# Side-chain replacements in a nanobody against a colicin/pyocin immunity protein

The target was a colicin immunity protein/pyocin immunity protein from Betaproteobacteria, possibly a single domain of it. Its site was largely helical and mixed acidic, polar and hydrophobic side chains. All structures were modeled, so every effect on binding is a prediction, not a measurement.

Target sequence: MNYLTYEAYLDEVTTLLTELYDLDDDAAIKLVMDAQEAEYFSPHDDHEEMRTLERAKEDAVALYQAKQNRNQTQHKQQLRVKGKKRT

Starting nanobody: QVQLQESGGGLVQPGGSLRLSCSASGSISSISRMGWYRQALGKQRELVANIGVLGAAKYIDSVKGRFTISRDNAKNMVYLQMNSLKPEDTAVYFCNARRYSFGDDPGVIEYWGQGTQVTVSS

The predicted pose of the binder on its target:
């Protein structure tokens, strides 16, 4: 049917993060921008049929789960961040 | 550009009901949240409720159980059903729409209607 534009898709994922997980706007924007920078959304940008409301919810869940995993790893390390990012 | 037009305000007795409507026009397919704020005389504008594209709603505590926000994406409408109205609900109610920007200037972009008066007379 009608598909979201790429920008509207990122907006929807961001909105769902704030609504499903009670993230503030800045935290949700950062998650989505970090994912974009890591090429997570490249298939969505290339293929309009992937930009559906159903998939946006799946992506919000996936990005939040990845955030929680990174937080758990960083907590265990308790180290200066600059040289210890997830490499 | 997004334009918002409210309707449905008016004068009602305590315990009564009103339904506010907001019509959105323009580039609305990118709007992430729509909602309602209110401003009583001499006070700051405060959130009342908002709703996302998939229908997830949030309310401030003082209206929970009394107000219901809903959204019709096909008609580009947002509604606020206000039941069990109290004098404390007297305010100008503003429709709001939001979207996120992710480019060089990331952040939140907001749009506002002109407002509709709700008066709950004691």
């Amino acid at each position: 049917m009608n598909y979201l534009t790429y920008e509207a898709y990122l907006d929807e994922v961001t909105t769902l993060l704030t609504e499903l997980y009670d993230l503030d706007d800045d935290a949700a924007i950062k998650l989505v921008m970090d994912a974009q920078e890591a090429e997570y959304f490249s298939p969505h940008d290339d293929h309009e049929e992937m930009r559906t409301l159903e998939r946006a919810k799946e992506d919000a869940v996936a990005l939040y789960q990845a955030k929680q995993n990174r937080n758990q790893t960083q907590h265990k390390q308790q180290l200066r961040v600059k040289g210890k990012k997830r490499t | 550009q997004v334009q918002l037009q409210e309707s449905g305000g008016g004068l009602v007795q305590p315990g009564g009901s009103l339904r506010l409507s907001c019509s959105a026009s323009g580039s609305i397919s990118s709007i992430s949240r729509m909602g309602w704020y209110r401003q009583a005389l001499g006070k700051q504008r405060e959130l009342v409720a908002n709703i996302g594209v998939l229908g997830a709603a949030k309310y401030i505590d003082s209206v929970k159980g009394r107000f219901t926000i809903s959204r019709d994406n096909a008609k580009n409408m947002v509604y606020l059903q206000m039941n069990s109205l109290k004098p404390e609900d007297t305010a100008v109610y503003f429709c709001n729409a939001r979207r996120y920007s992710f480019g060089d200037d990331p952040g939140v972009i907001e749009y506002w209607g002109q407002g509709t008066q709700v008066t709950v007379s004691s």

Numbering is sequential along each chain and follows no antibody scheme. Each trial was built on, and compared with, the best design so far, called the working design. Replacements were always in the binder, mostly in its binding loops, CDR1 to CDR3.

## CDR3 and the target's D25–M33 stretch

Trial 1 combined K58->F in CDR2 with Y100->F and P106->G in CDR3. K58 had grazed target T18, E19 and D22, and P106 had rested on target M33. Y100 had packed against target D11, T14, D25 and I29, hydrogen bonding to D25 and, through its backbone, to D11. The variant was predicted to underperform the working design, and no reliable pose emerged. Losing the tyrosine hydroxyl or the proline's rigidity may have mattered, but the effects could not be separated.

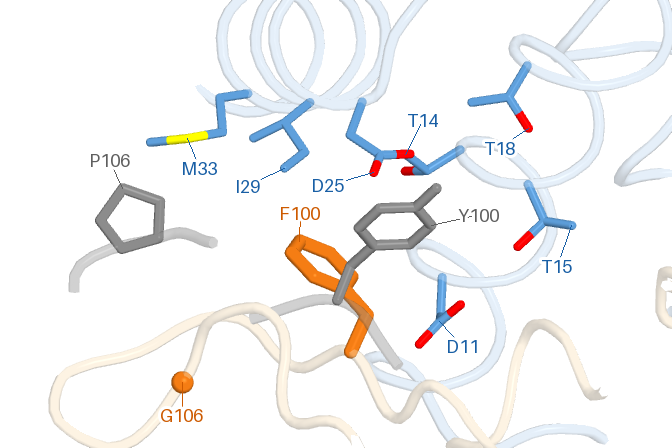
Y100->F and P106->G overlaid on the earlier pose, with old side chains gray, new ones orange and target residues, including D11, D25, I29 and M33, blue. Only one of the repeated predictions is pictured each time, with dashes for its possible hydrogen bonds; some don't hold up in repeat predictions, and the text doesn't count them.

Trial 2 made G107->V in CDR3, where the glycine had brushed target I29. With valine, predicted binding was severely impaired and the binder's placement was uncertain. The loop may need a backbone shape that a branched residue adopts poorly.

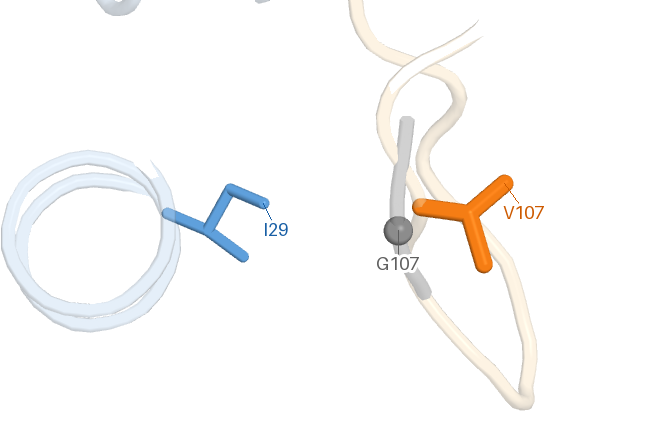
G107->V beside target I29.

## CDR1 and the helix bearing target D11

Trial 3 introduced I31->Y at a CDR1 position with no steady target contact. The modeled effect was favorable, and the variant became the working design. Y31 only skimmed target D11, but the neighboring binder S32 gained a backbone hydrogen bond to that aspartate. The ring may therefore have helped indirectly, by positioning the loop.

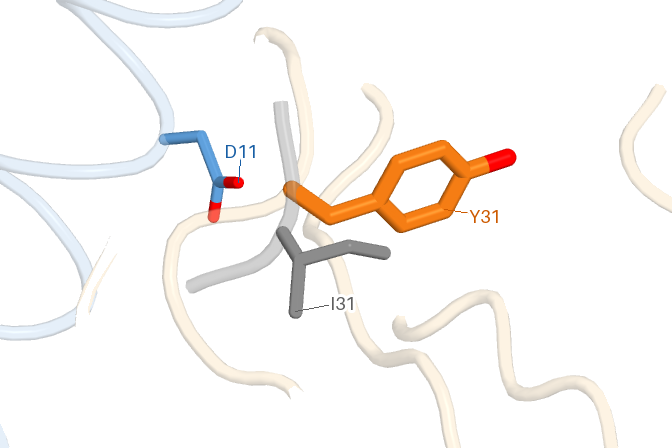
I31->Y beside target D11.

Trial 4 combined S29->Q, the reversion Y31->I and R33->S, all in CDR1. S29 and Y31 had lightly touched target A8 and D11, respectively, while R33 had packed on target T15 and formed salt bridges with E12 and E19. This binder was expected to attach far less firmly and had no dependable pose. Removing a positive charge from an acidic surface was a plausible cause, although the helpful tyrosine was lost too.

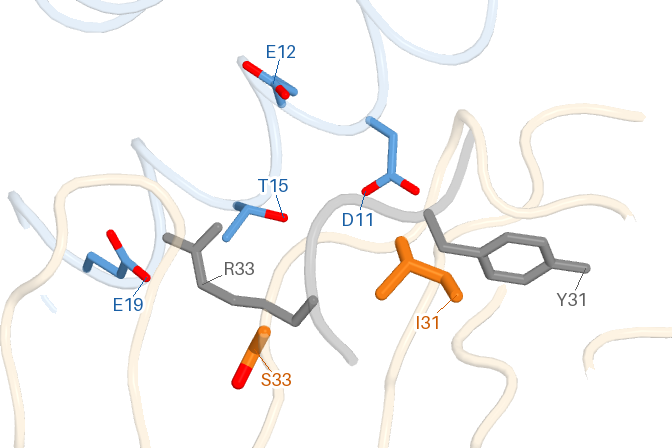
R33->S and Y31->I with target D11, E12, T15 and E19.

Trial 5 revisited those S29 and R33 contacts with S29->E and R33->Y, adding V53->H in CDR2, where valine had packed on target L4. The computed verdict was a large impairment, with no convincing complex. Tyrosine cannot form arginine's salt bridges, and the glutamate added negative charge near an acidic helix, but no replacement was tested separately.

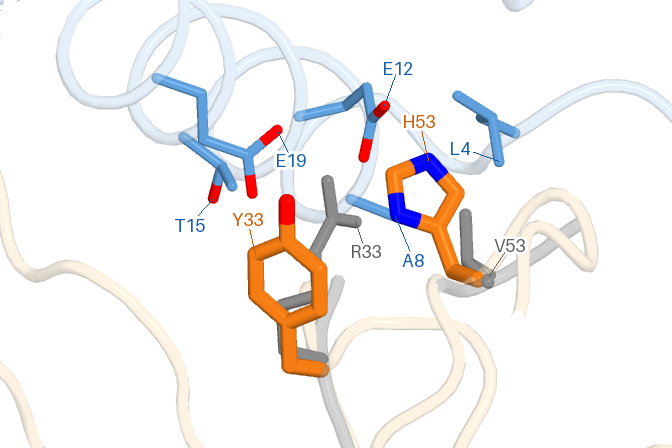
R33->Y and V53->H overlaid on the earlier pose, near target L4, E12, T15 and E19.

Trial 6 assessed S32->G alone. The serine had packed on target D11, bonded to it through the backbone, and hydrogen bonded to target E12. The variant fell far short of the working design in the prediction and could not be placed reliably. Glycine lacks the hydroxyl and loosens the backbone, either of which could have disturbed these polar contacts.

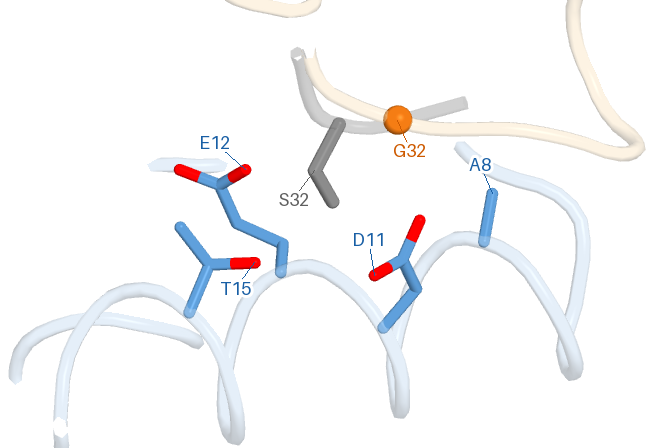
S32->G overlaid on the earlier pose, near target D11, E12 and T15.

## Hydrophobic and charged contacts across the loops

Trial 7 combined V53->E, K58->N and F102->L. V53 had packed on target L4, K58 had formed a salt bridge with target E19, and F102 in CDR3 had lain against target L10, D11, T14, I29, V32 and M33. Modeled binding was impaired, and the binder took a different pose. L102 now packed on target A66, K67 and R70, and E53 grazed target E58. N58 packed on target M50 and hydrogen bonded to R55 and the E49 backbone. Shrinking the aromatic side chain while making CDR2 more negative may have undermined the original fit.

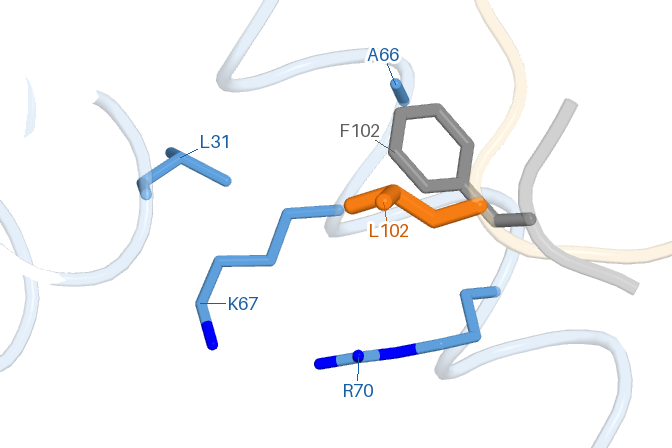
F102->L with the old binder overlaid on the new pose, near target L31, A66, K67 and R70.

Trial 8 made V108->D in CDR3, where valine had packed against target D25. The predicted effect was strongly unfavorable, and the pose was unresolved. Repulsion between the aspartates was a likely reason.

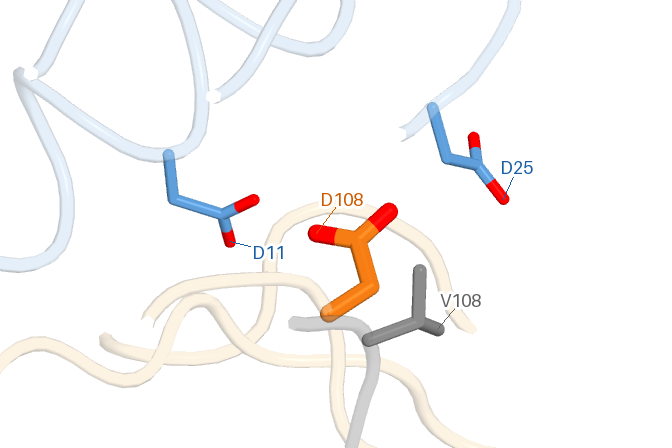
V108->D overlaid on the earlier pose, near target D11 and D25.

Trial 9 made P106->E, replacing the proline that rested on target M33. The binder was expected to hold much less firmly, and no trustworthy pose was found. As with the earlier glycine, the loss of the ring may have cost both a nonpolar contact and a restraint on the loop.

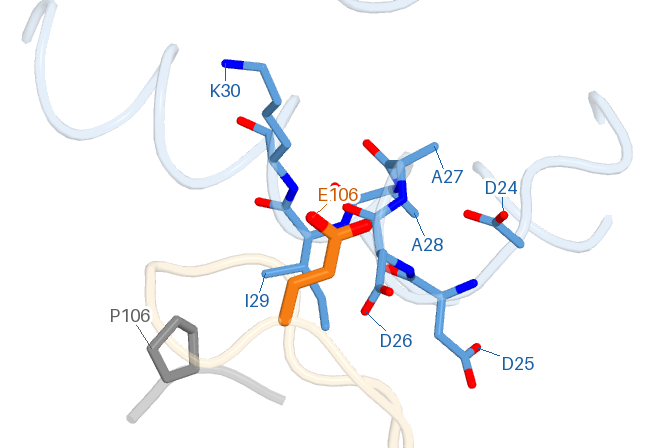
P106->E overlaid on the earlier pose, near target D24 through K30.

Trial 10 combined R33->K, L54->F and R98->Y. R33 had paired with target E12 and E19, L54 in CDR2 had packed on target L53, and R98 in CDR3 had formed a salt bridge with target D25. The prediction was a severe impairment, without a settled pose. The lost charge at 98, the shorter reach of lysine and the added bulk at 54 were all possible causes.

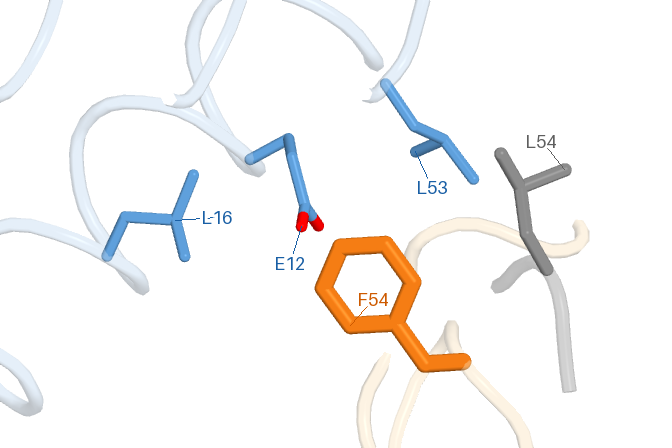
L54->F with target E12, L16 and L53.

Trial 11 assessed S30->N, R99->K and Y100->W. S30 had grazed target A8 and D11, and R99 had grazed D11. Y100 had bonded to target D11 and D25 while packing on T14, T15, D25 and I29. The variant was computed to perform far below the working design, with no credible pose. Y100 had the most contact to lose, and tryptophan, like phenylalanine, lacks its hydroxyl, but neither was tried alone.

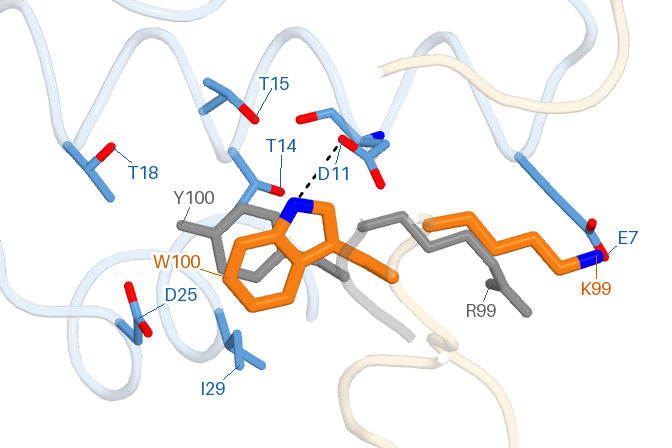
Y100->W and R99->K near target D11, T14, T15, D25 and I29.

## CDR2 and the edge of CDR1

Trial 12 made K58->R, exchanging the lysine paired with target E19. Predicted binding was greatly impaired, and the binder's position was undefined. Because the charge was kept, the contacts did not explain this result.

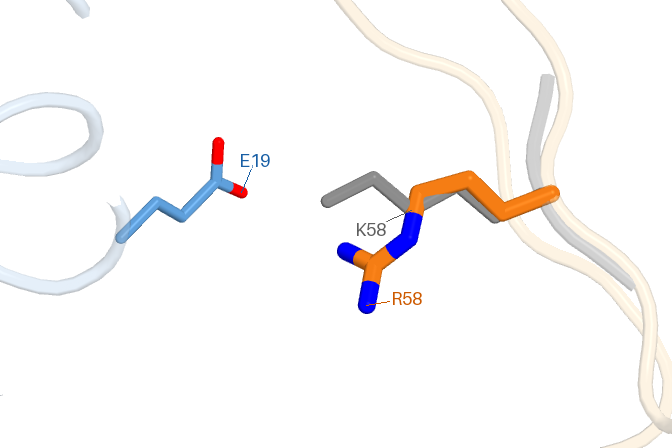
K58->R overlaid on the earlier pose, beside target E19.

Trial 13 combined G52->T, V53->L and A56->S in CDR2. Of the old residues, only V53 had steadily touched the target, at L4. The modeled effect was favorable, and all three replacements were carried forward. T52 packed on target E19, binder L53 packed on target L53, and S56 made no steady contact. Binder S32 and R33 gained hydrogen bonds to target T15 and T18, respectively. Fuller packing may have seated both loops better, though no single replacement could be credited.

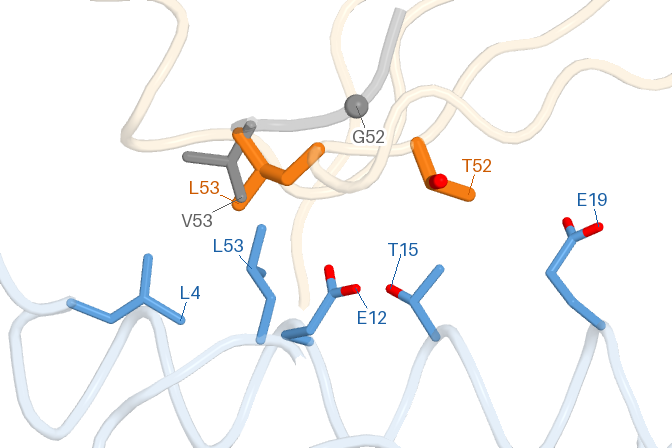
V53->L and G52->T with target L4, E12, T15, E19 and L53.

Trial 14 made L54->G, removing a side chain that had packed on target L53. The binder was predicted to attach more firmly and became the working design. The G54 backbone hydrogen bonded to target E12, and binder N50 gained a hydrogen bond to target E19. With binder L53 already against the target's leucine, shedding hydrophobic bulk at 54 may have let the loop approach the acidic helix.

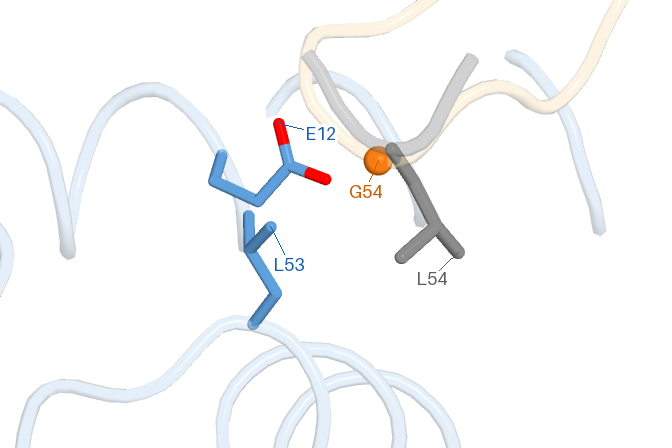
L54->G with target E12 and L53.

Trial 15 introduced G54->D at the glycine bonded to target E12. The computed verdict was essentially no change, and glycine was retained. D54 lay near the like charge of E12, and the binder lost the N50 bond to target E19 and the R33 packing on target T15. T52 gained packing on E19, which may have partly compensated.

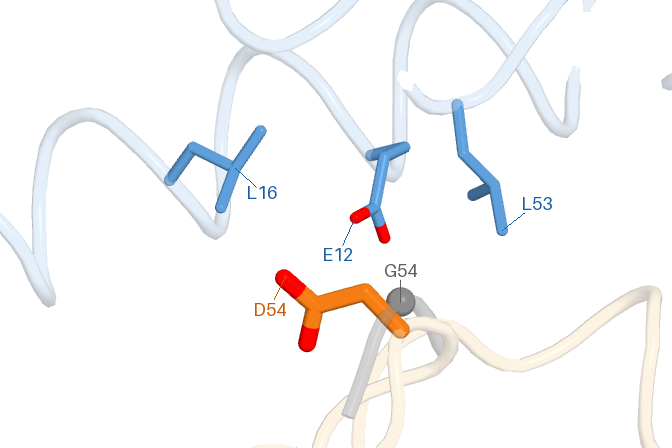
G54->D with target E12, L16 and L53.

Trial 16 assessed S29->A, where serine had brushed target A8. The variant was predicted to perform like the working design and was not adopted. Alanine touched A8 just as lightly, although the binder's N50 bond to target E19 disappeared. The hydroxyl at this peripheral position appeared dispensable.

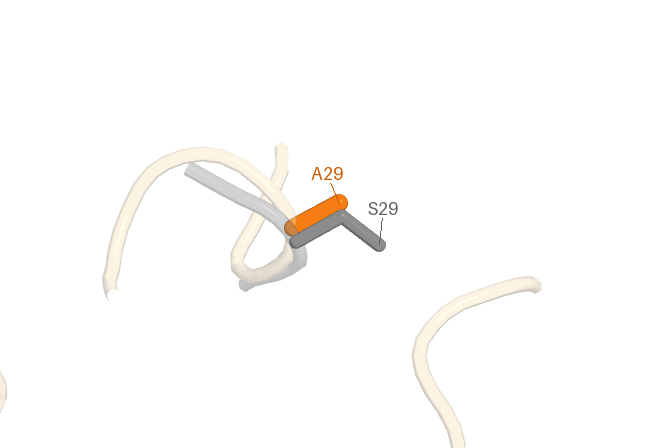
S29->A, with no target residue close enough to be drawn.

Trial 17 made L53->F, replacing the binder leucine that packed on target L53. Modeled binding was impaired. F53 packed on target L4 instead, while binder Y31 and F102 gained packing on target A8 and D11, respectively. However, binder S32 lost its packing on D11 and its hydrogen bonds to D11 and T15. The larger ring may have shifted CDR1 away from its preferred fit.

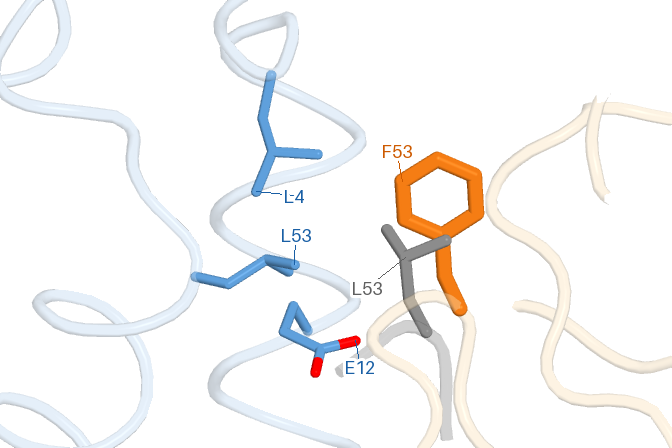
L53->F with target L4, E12 and L53.

## The resulting interface

The best design came from trial 14 and carried I31->Y, G52->T, V53->L, L54->G and A56->S. It was predicted to bind far better than the starting nanobody, with a confidently modeled interface.

Final nanobody: QVQLQESGGGLVQPGGSLRLSCSASGSISSYSRMGWYRQALGKQRELVANITLGGSAKYIDSVKGRFTISRDNAKNMVYLQMNSLKPEDTAVYFCNARRYSFGDDPGVIEYWGQGTQVTVSS

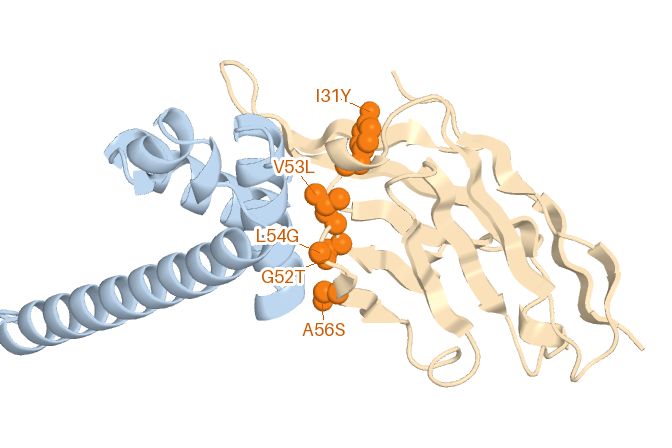
The final complex, with the target pale blue, the binder pale orange and side chains that differ from the start as orange spheres.

The predictions favored keeping CDR3 intact. Its aromatic F102 covered target L10, T14, I29, V32 and M33, while Y100 linked target D11 and D25 through hydrogen bonds. Positively charged R98 and nonpolar V108 met target D25, and P106 met target M33, with glycine preferred at 107. Support for R98, Y100 and F102 came from their contacts and from combined replacements only.

Along the acidic helix, the models favored hydrogen-bonding and basic partners: binder S32 for target D11, E12 and T15, and binder R33 and N50 for target E19. They also preferred tyrosine at 31 and lysine at 58. In CDR2, the favored arrangement was T52 against target T15, a leucine at 53 against target L53, and glycine at 54 offering its backbone to target E12, although aspartate was tolerated there.

The predictions argued against acidic side chains at binder positions 106 and 108, glycine at 32, valine at 107, phenylalanine at 53 and even the conservative arginine at 58.